# Tuning a minibinder against a VapC family toxin

The target is a type II toxin-antitoxin system VapC family toxin from Phenylobacterium sp.

Target sequence: MDLLLDTHVLVWFAAGDRRLGPDFLSLLPDPGTRLFVSAVTAHEYVDLLMRGRFGQGVDLDQLRDVMGFHLLDFPAECRAVVQTLPDIHRDPVDRMLLAHAITLDLPLATADATLARYPVRIVW

Starting binder, 63 residues: MTEKEKLERAVKIMRFLFKQMGIDPNDEDPSEDAEEFMKLQFKAFAGNNPEFAKKLIEELKKQ

The predicted pose of the binder on its target:
């Protein structure tokens, strides 16, 4: 299964946080599982890390080494998809991530169940 | 892909998560919180496969 990760997944993974979803965790041992991190998510994680909010001593490259995720550029075409999203969720970063997941037809690993109101599969 | 590769991936990830929580899998008297966390991770990674769970425990207790 291919999964696109949101920022909180990275943050909670870096902390070993018990909020990590059991369905998400159960997929990780399977060699057929591929994890993807949008450039949008990567930049948000780095910004939060630089502000000293969490993940002390765990930069994105360390996290990638453990998790095995692939970084994805954010496609310019996603801008049009963002315009189609109903005004349910207003966070610009989350809206860009939703557009990325829709464009690639990827399920999204997130604890935010409200995102299931969009045409995206949620795994947690 | 083999059961060995699945085990190696699970061990790598679980060691990282335990380290970040400050949990020692060899602690014979873990706190309730540490014990609860370990149970949740084993359930997630091994599911209802007792042989795989046993291999995970054995590998996690190694250095």
């Amino acid at each position: 299964m291919d999964l696109l990760l949101d920022t909180h997944v990275l943050v909670w993974f870096a902390a070993g946080d018990r909020r990590l979803g059991p369905d998400f965790l159960s997929l990780l041992p399977d060699p057929g599982t591929r994890l993807f991190v949008s450039a949008v998510t990567a930049h948000e994680y780095v910004d939060l890390l630089m502000r000293g909010r969490f993940g002390q001593g765990v930069d994105l490259d360390q996290l990638r080494d453990v998790m095995g995720f692939h970084l994805l550029d954010f496609p310019a075409e996603c801008r049009a998809v963002v315009q189609t999203l109903p005004d349910i969720h207003r966070d610009p970063v989350d809206r860009m991530l939703l557009a990325h997941a829709i464009t690639l037809d990827l399920p999204l690993a997130t604890a935010d169940a409200t995102l299931a109101r969009y045409p995206v599969r949620i795994v947690w | 892909m083999t059961e060995k590769e699945k085990l190696e991936r699970a061990v790598k990830i679980m060691r990282f998560l335990f380290k970040q929580m400050g949990i020692d899998p060899n602690d014979e008297d873990p706190s309730e919180d540490a014990e609860e966390f370990m149970k949740l991770q084993f359930k997630a990674f091994a599911g209802n496969n007792p042989e795989f769970a046993k291999k995970l425990i054995e590998e996690l207790k190694k250095q």

The site spans target helices and loops from Phe13 to Pro31, together with Val58, Leu63, Asp65 and Val66. Two binder helices lie against it. All structures and binding outcomes here are computed predictions, not measurements.

Each step makes one or two swaps in the running best, initially the starting binder. Residues belong to the binder unless marked as the target's.

## The middle of the first helix

What is the expected effect of swapping leucine 17, which rests on target Phe13, to glutamine? Predicted binding hardly changes, and the swap is not kept. Gln17 only grazes target Phe13, Gly16 and Leu20, but a new hydrogen bond from Gln20 to target Gln56 may compensate.

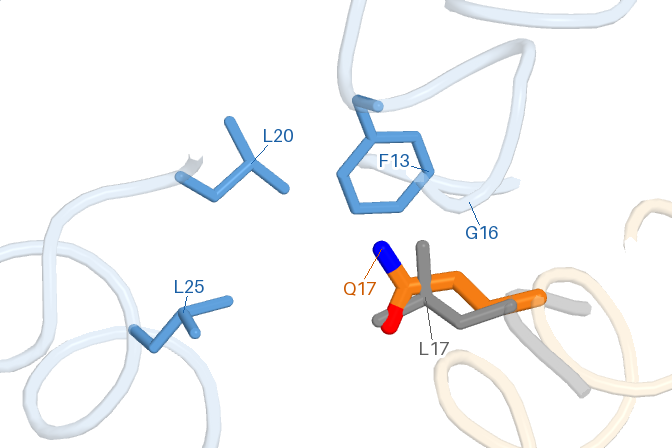
Leucine 17 (gray) to glutamine (orange), with target Phe13, Gly16 and Leu20 in blue. Dashes in these pictures mark polar contacts in a single prediction; only those that persist from model to model count as bonds in the text.

Lys6 touches target Pro29, and Leu17 target Phe13. Does lysine 6 to leucine, with leucine 17 to isoleucine, weaken or strengthen binding? It weakens predicted binding and is dropped. Ile17 still meets target Phe13, but Leu6 shifts to target Pro31, while Arg9 and Ala10 lose their proline contacts, which may explain the decline.

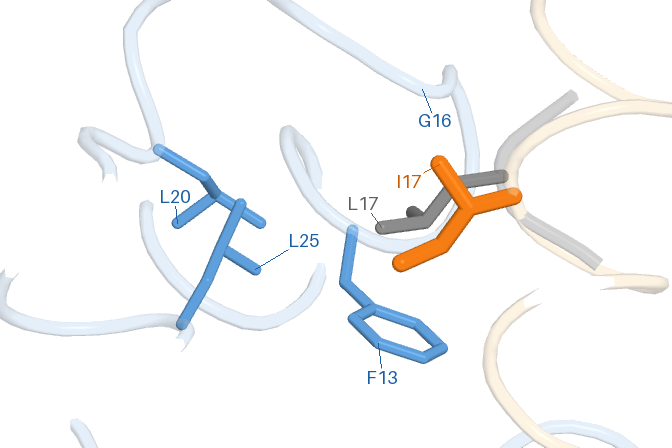
Leucine 17 to isoleucine, near target Phe13 and Gly16.

Ile13 sits against target Phe13 and Leu28, while Glu36 brushes target Arg18. Is isoleucine 13 to valine, with glutamate 36 to methionine, bad news? Yes, predicted binding falls, and the binder cannot be placed reliably. Valine may underfill a hydrophobic spot, though either swap could be responsible.

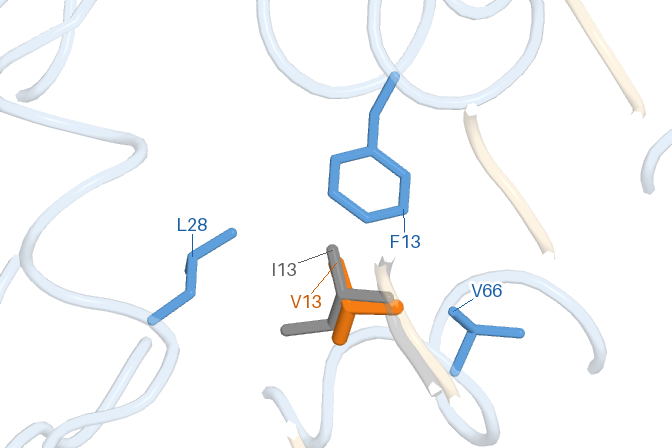
Isoleucine 13 to valine, near target Phe13, Leu28 and Val66.

## The edges of the site

Lys6 and Phe45 both meet target Pro29, and Phe45 also target Leu25. Would lysine 6 to histidine, with phenylalanine 45 to tyrosine, make a stronger or weaker candidate? Neither, by prediction, so the running best stands. His6 touches target Pro29 and Pro31, and Tyr45 preserves the old contacts, probably because the aromatic ring remains.

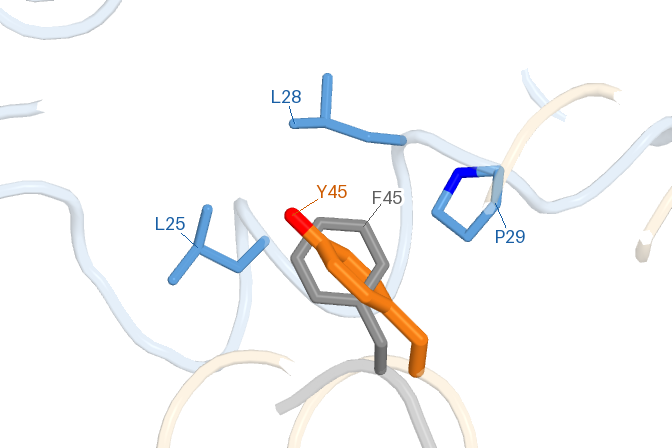
Phenylalanine 45 to tyrosine, near target Leu25 and Pro29.

Gln20 touches target Ala15 and hydrogen-bonds to the backbone of target Ala14. Does glutamine 20 to alanine make the binder less sticky? No, it is modelled as about equally sticky, and is not adopted. Ala20 retains only the contact with target Ala15, suggesting that the hydrogen bond adds little.

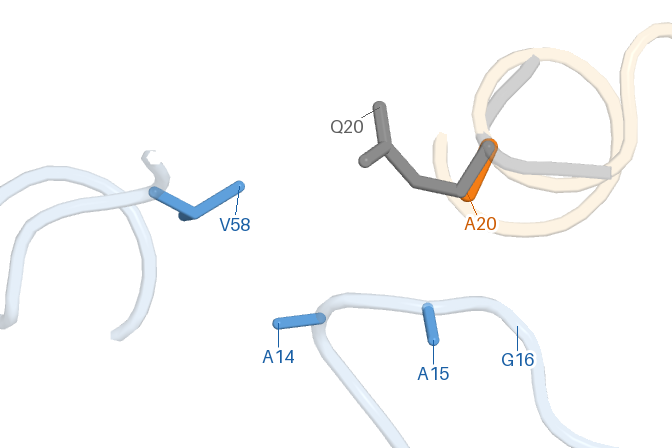
Glutamine 20 to alanine, near target Ala14 and Ala15.

Met1 lies on target Pro31, and Leu40 skims target Arg18. How does methionine 1 to isoleucine, with leucine 40 to isoleucine, rank against the running best? Their computed binding looks equivalent, so nothing is carried forward. The isoleucines only graze those same partners, suggesting that both positions are peripheral.

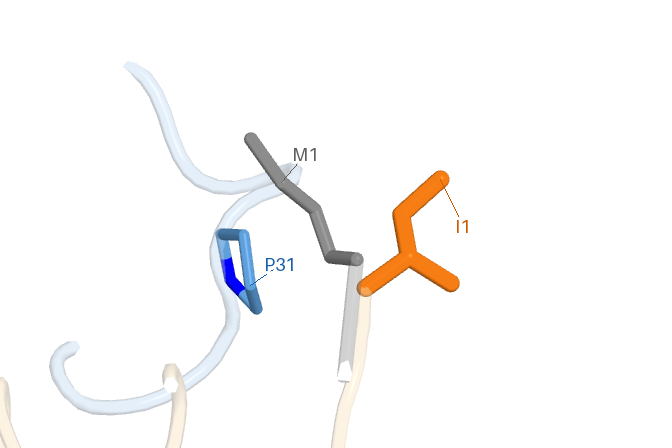
Methionine 1 to isoleucine, near target Pro31.

## The hydrophobic face and its borders

Phe16 nestles among target Phe13, Ala14, Leu63 and Val66. What should phenylalanine 16 to lysine do to binding? It is expected to diminish it greatly, and no dependable bound structure emerges. The likely cause is trading a large nonpolar ring for a charge that is costly to bury.

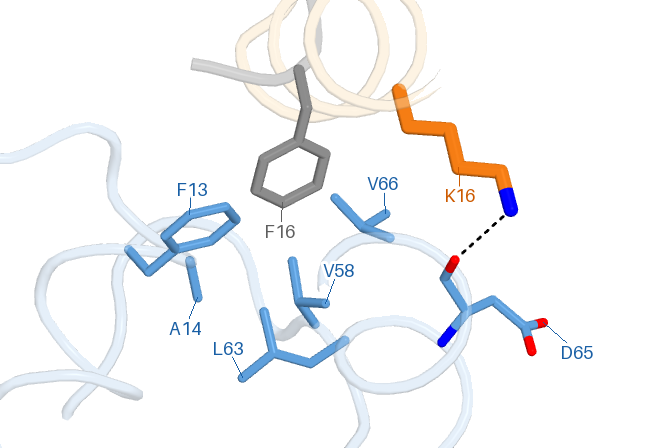
Phenylalanine 16 to lysine, near target Phe13, Leu63 and Val66.

On the second helix, Ala44 touches target Pro22 and Leu25. Does alanine 44 to isoleucine weaken or strengthen binding? It strengthens predicted binding, giving a new running best. Ile44 keeps both contacts and reaches target Ser26, so its larger side chain probably covers surface that alanine leaves open.

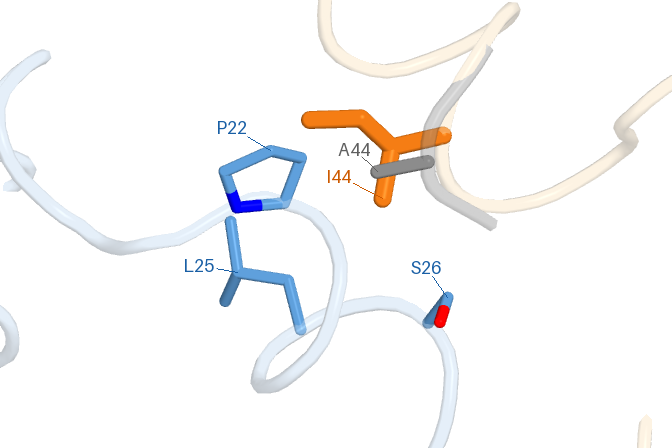
Alanine 44 to isoleucine, near target Pro22, Leu25 and Ser26.

Glu5 rests on target Pro31, while Gln20 meets target Ala14 and Ala15. Is glutamate 5 to isoleucine, with glutamine 20 to alanine, bad news? No, the prediction is good news, and both swaps are kept. Ile5 and Thr2 lie against target Pro31, and Ala20 against target Ala15. Since Ala20 alone is neutral in an earlier step, the gain plausibly comes from giving the proline a nonpolar neighbor.

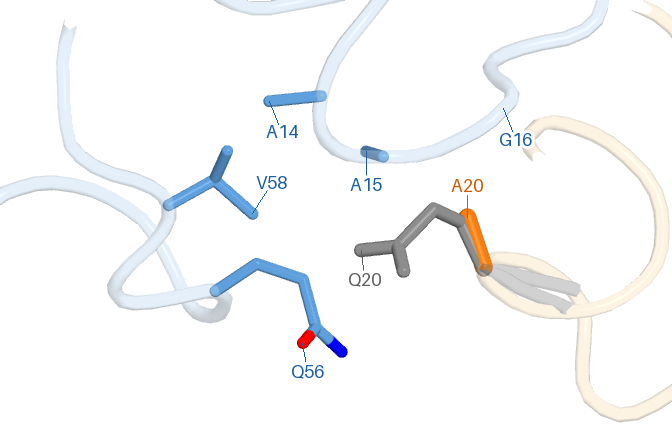
Glutamine 20 to alanine, near target Ala14, Ala15 and Gln56.

Phe16 occupies the hollow by target Phe13 and Leu63, and Met21 touches target Gly16. Would phenylalanine 16 to tryptophan, with methionine 21 to proline, make a stronger or weaker candidate? A far weaker one, by prediction. Trp16 hydrogen-bonds to the backbone of target Phe13 but loses target Leu63, Pro21 makes little contact, and Asp33 loses its backbone hydrogen bond to target Arg18. An oversized ring, a helix distorted by proline, or both could be responsible.

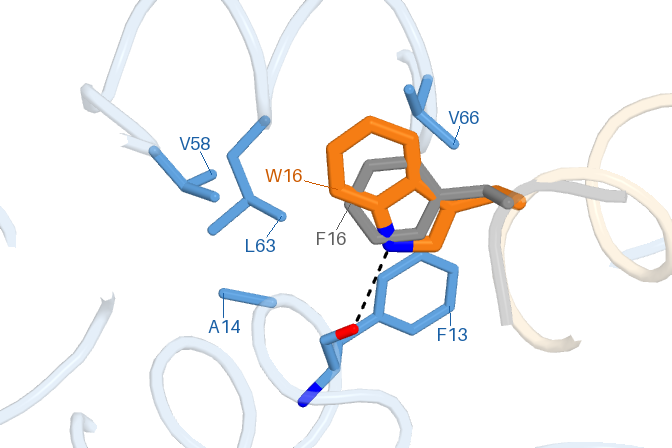
Phenylalanine 16 to tryptophan, near target Phe13, Val58 and Leu63.

Ile5 meets target Pro31, and Ile44 spans target Pro22, Leu25 and Ser26. With isoleucine 5 to valine and isoleucine 44 to serine, is the binder less sticky? Yes, as modelled, so both isoleucines stay. Val5 holds its contact, whereas Ser44 retains only target Leu25, pointing tentatively to lost packing at position 44.

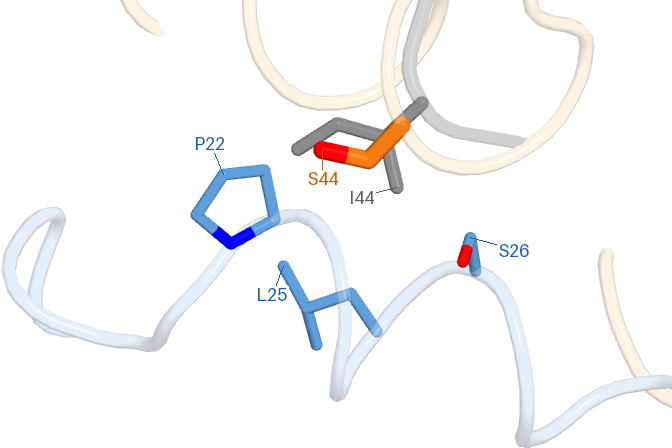
Isoleucine 44 to serine, near target Pro22, Leu25 and Ser26.

## Around the target's Gly16 loop

Ala20 touches target Ala15, and Glu36 grazes target Arg18. How does alanine 20 to glutamine, with glutamate 36 to aspartate, rank against the running best? They look equivalent in prediction, and neither swap is kept. Asp36 remains marginal, while Gln20 regains its hydrogen bond to target Ala14, again without evident benefit.

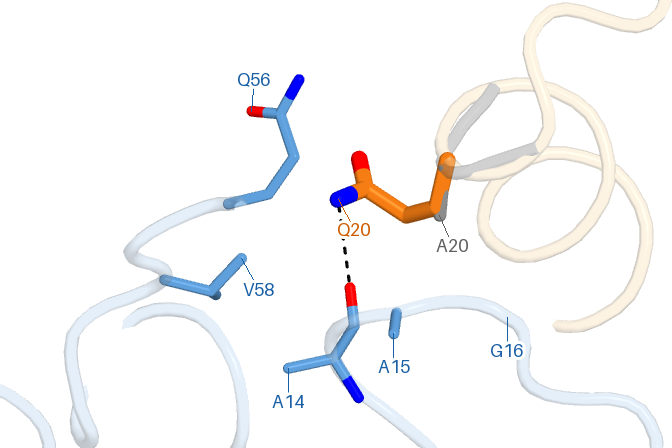
Alanine 20 to glutamine, near target Ala14 and Ala15.

Glu8 has no lasting target contact, and Met21 rests on target Gly16. What is the expected effect of glutamate 8 to alanine with methionine 21 to arginine? The pair is expected to enhance binding and joins the running best. Arg21 hydrogen-bonds to the backbone of target Gly16, and Asp33 gains a salt bridge to target Arg18. These may outweigh repulsion between the two arginines, though helix-friendly Ala8 could also contribute.

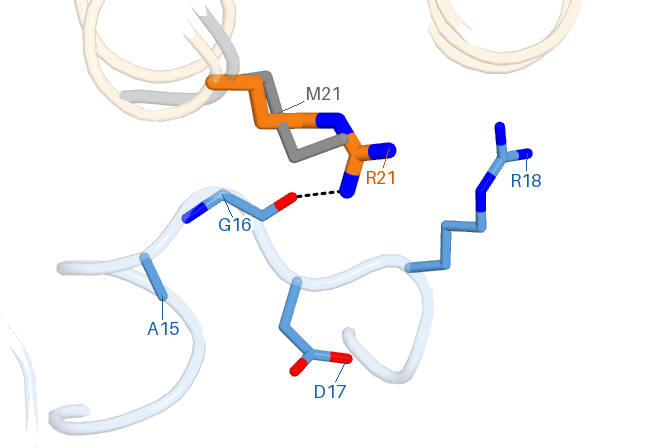
Methionine 21 to arginine, near target Gly16 and Arg18.

Glu36 skims target Arg18, while Phe37 covers target Gly16 and Arg18. Does glutamate 36 to aspartate, with phenylalanine 37 to tyrosine, weaken or strengthen binding? Neither: predicted binding is steady, and the running best stands. Tyr37 adds a hydrogen bond to the backbone of target Gly16, perhaps offset by Ile5 losing target Pro31.

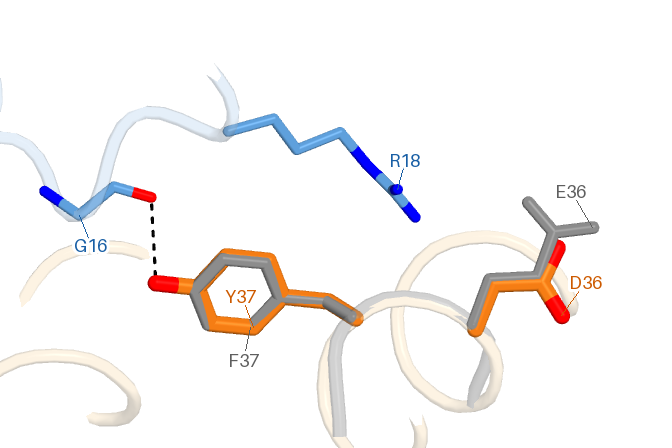
Phenylalanine 37 to tyrosine and glutamate 36 to aspartate, near target Gly16 and Arg18.

## Along the first helix and the target's prolines

Leu17 meets target Phe13, and Phe45 target Leu25 and Pro29. Is leucine 17 to isoleucine, with phenylalanine 45 to tyrosine, bad news? Yes, computed binding declines. Both keep their partners and Ile17 adds target Gly16, but Phe37 loses that glycine. Ile17 now appears in two weaker variants, so its branching may fit poorly, though neither step isolates it.

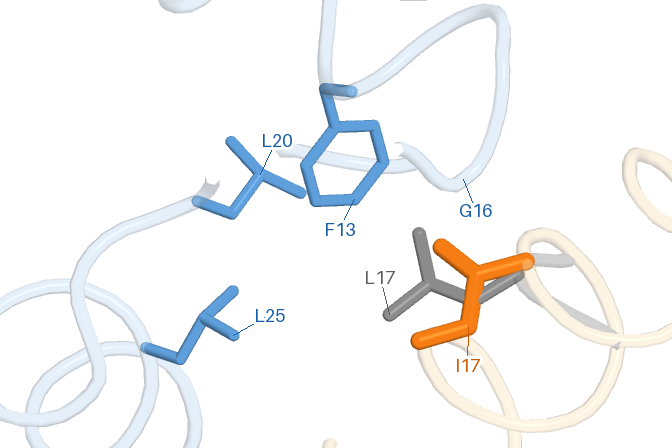
Leucine 17 to isoleucine, near target Phe13, Gly16 and Leu20.

Thr2 touches target Pro31, while Glu3 has no regular partner. Would threonine 2 to lysine, with glutamate 3 to threonine, make a stronger or weaker candidate? Neither, by prediction, and the pair is set aside. Lys2 still reaches the proline and Thr3 stays free, suggesting a tolerant helix end.

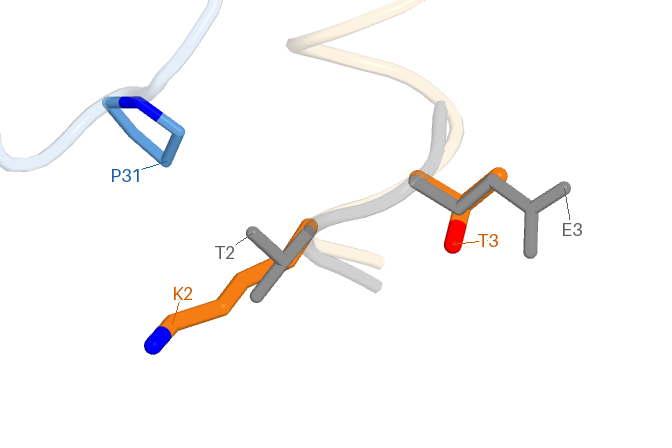
Threonine 2 to lysine and glutamate 3 to threonine, near target Pro31.

Thr2 lies on target Pro31, and Leu17 on target Phe13. With threonine 2 to valine and leucine 17 to aspartate, is the binder less sticky? Yes, it is predicted to be far less sticky, with no reliable placement. Position 17 tolerates neutral glutamine, so aspartate's charge and poor helix propensity are plausible causes, though Val2 is not tested alone.

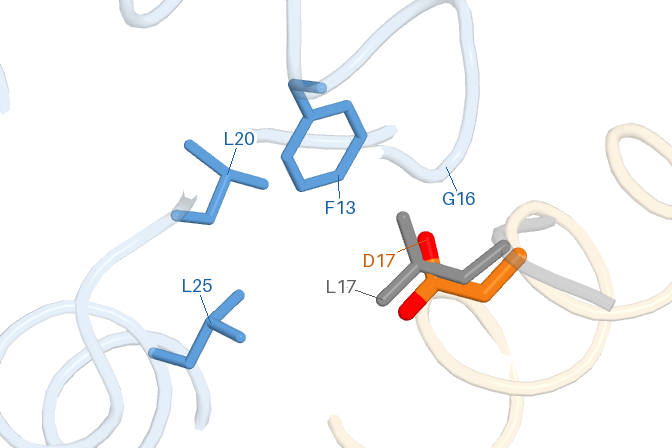
Leucine 17 to aspartate, near target Phe13, Leu20 and Leu25.

Ala10 touches target Pro29, and Arg21 hydrogen-bonds to target Gly16. How does alanine 10 to glycine, with arginine 21 to lysine, rank against the running best? The running best is predicted to bind more strongly. Gly10 scarcely reaches the proline, and Lys21 touches target Gly16 without the hydrogen bond. Either loss may matter, as may glycine's flexibility.

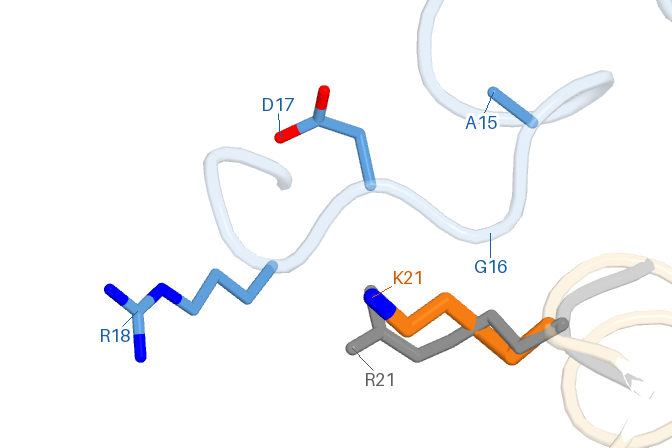
Arginine 21 to lysine, near target Gly16 and Arg18.

## The whole interface

The overall best carries Ile5, Ala8, Ala20, Arg21 and Ile44. It is predicted to bind far better than the start, with a confidently modelled interface.

Final sequence: MTEKIKLARAVKIMRFLFKARGIDPNDEDPSEDAEEFMKLQFKIFAGNNPEFAKKLIEELKKQ

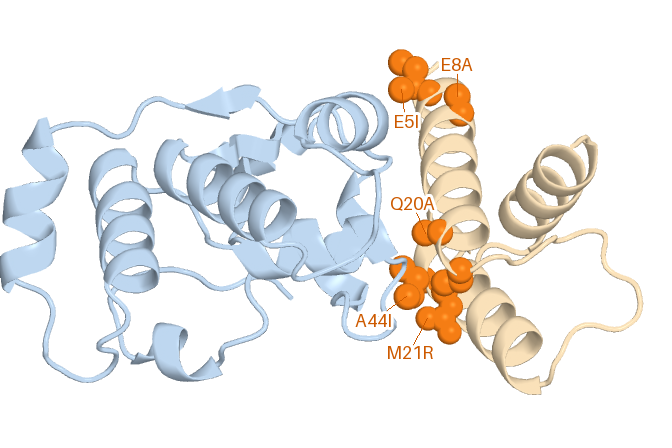
The final complex, with the target pale blue, the binder pale orange and changed side chains as orange spheres.

The predictions favor a hydrophobic core of Ile13, Phe16 and Leu17 around target Phe13, with aromatic rings at positions 37 and 45. They reward a bulky nonpolar residue at 44, and probably a nonpolar one at 5. At the target's Gly16 loop, the favored design has Arg21 bonding to the backbone and Asp33 pairing with target Arg18. Extra hydrogen bonds from positions 20 and 37 bring no clear gain.

The predictions argue most directly against lysine at 16. On the less certain evidence of paired swaps, they also disfavor aspartate or isoleucine at 17, tryptophan at 16, proline or lysine at 21, and smaller side chains at 10, 13 and 44.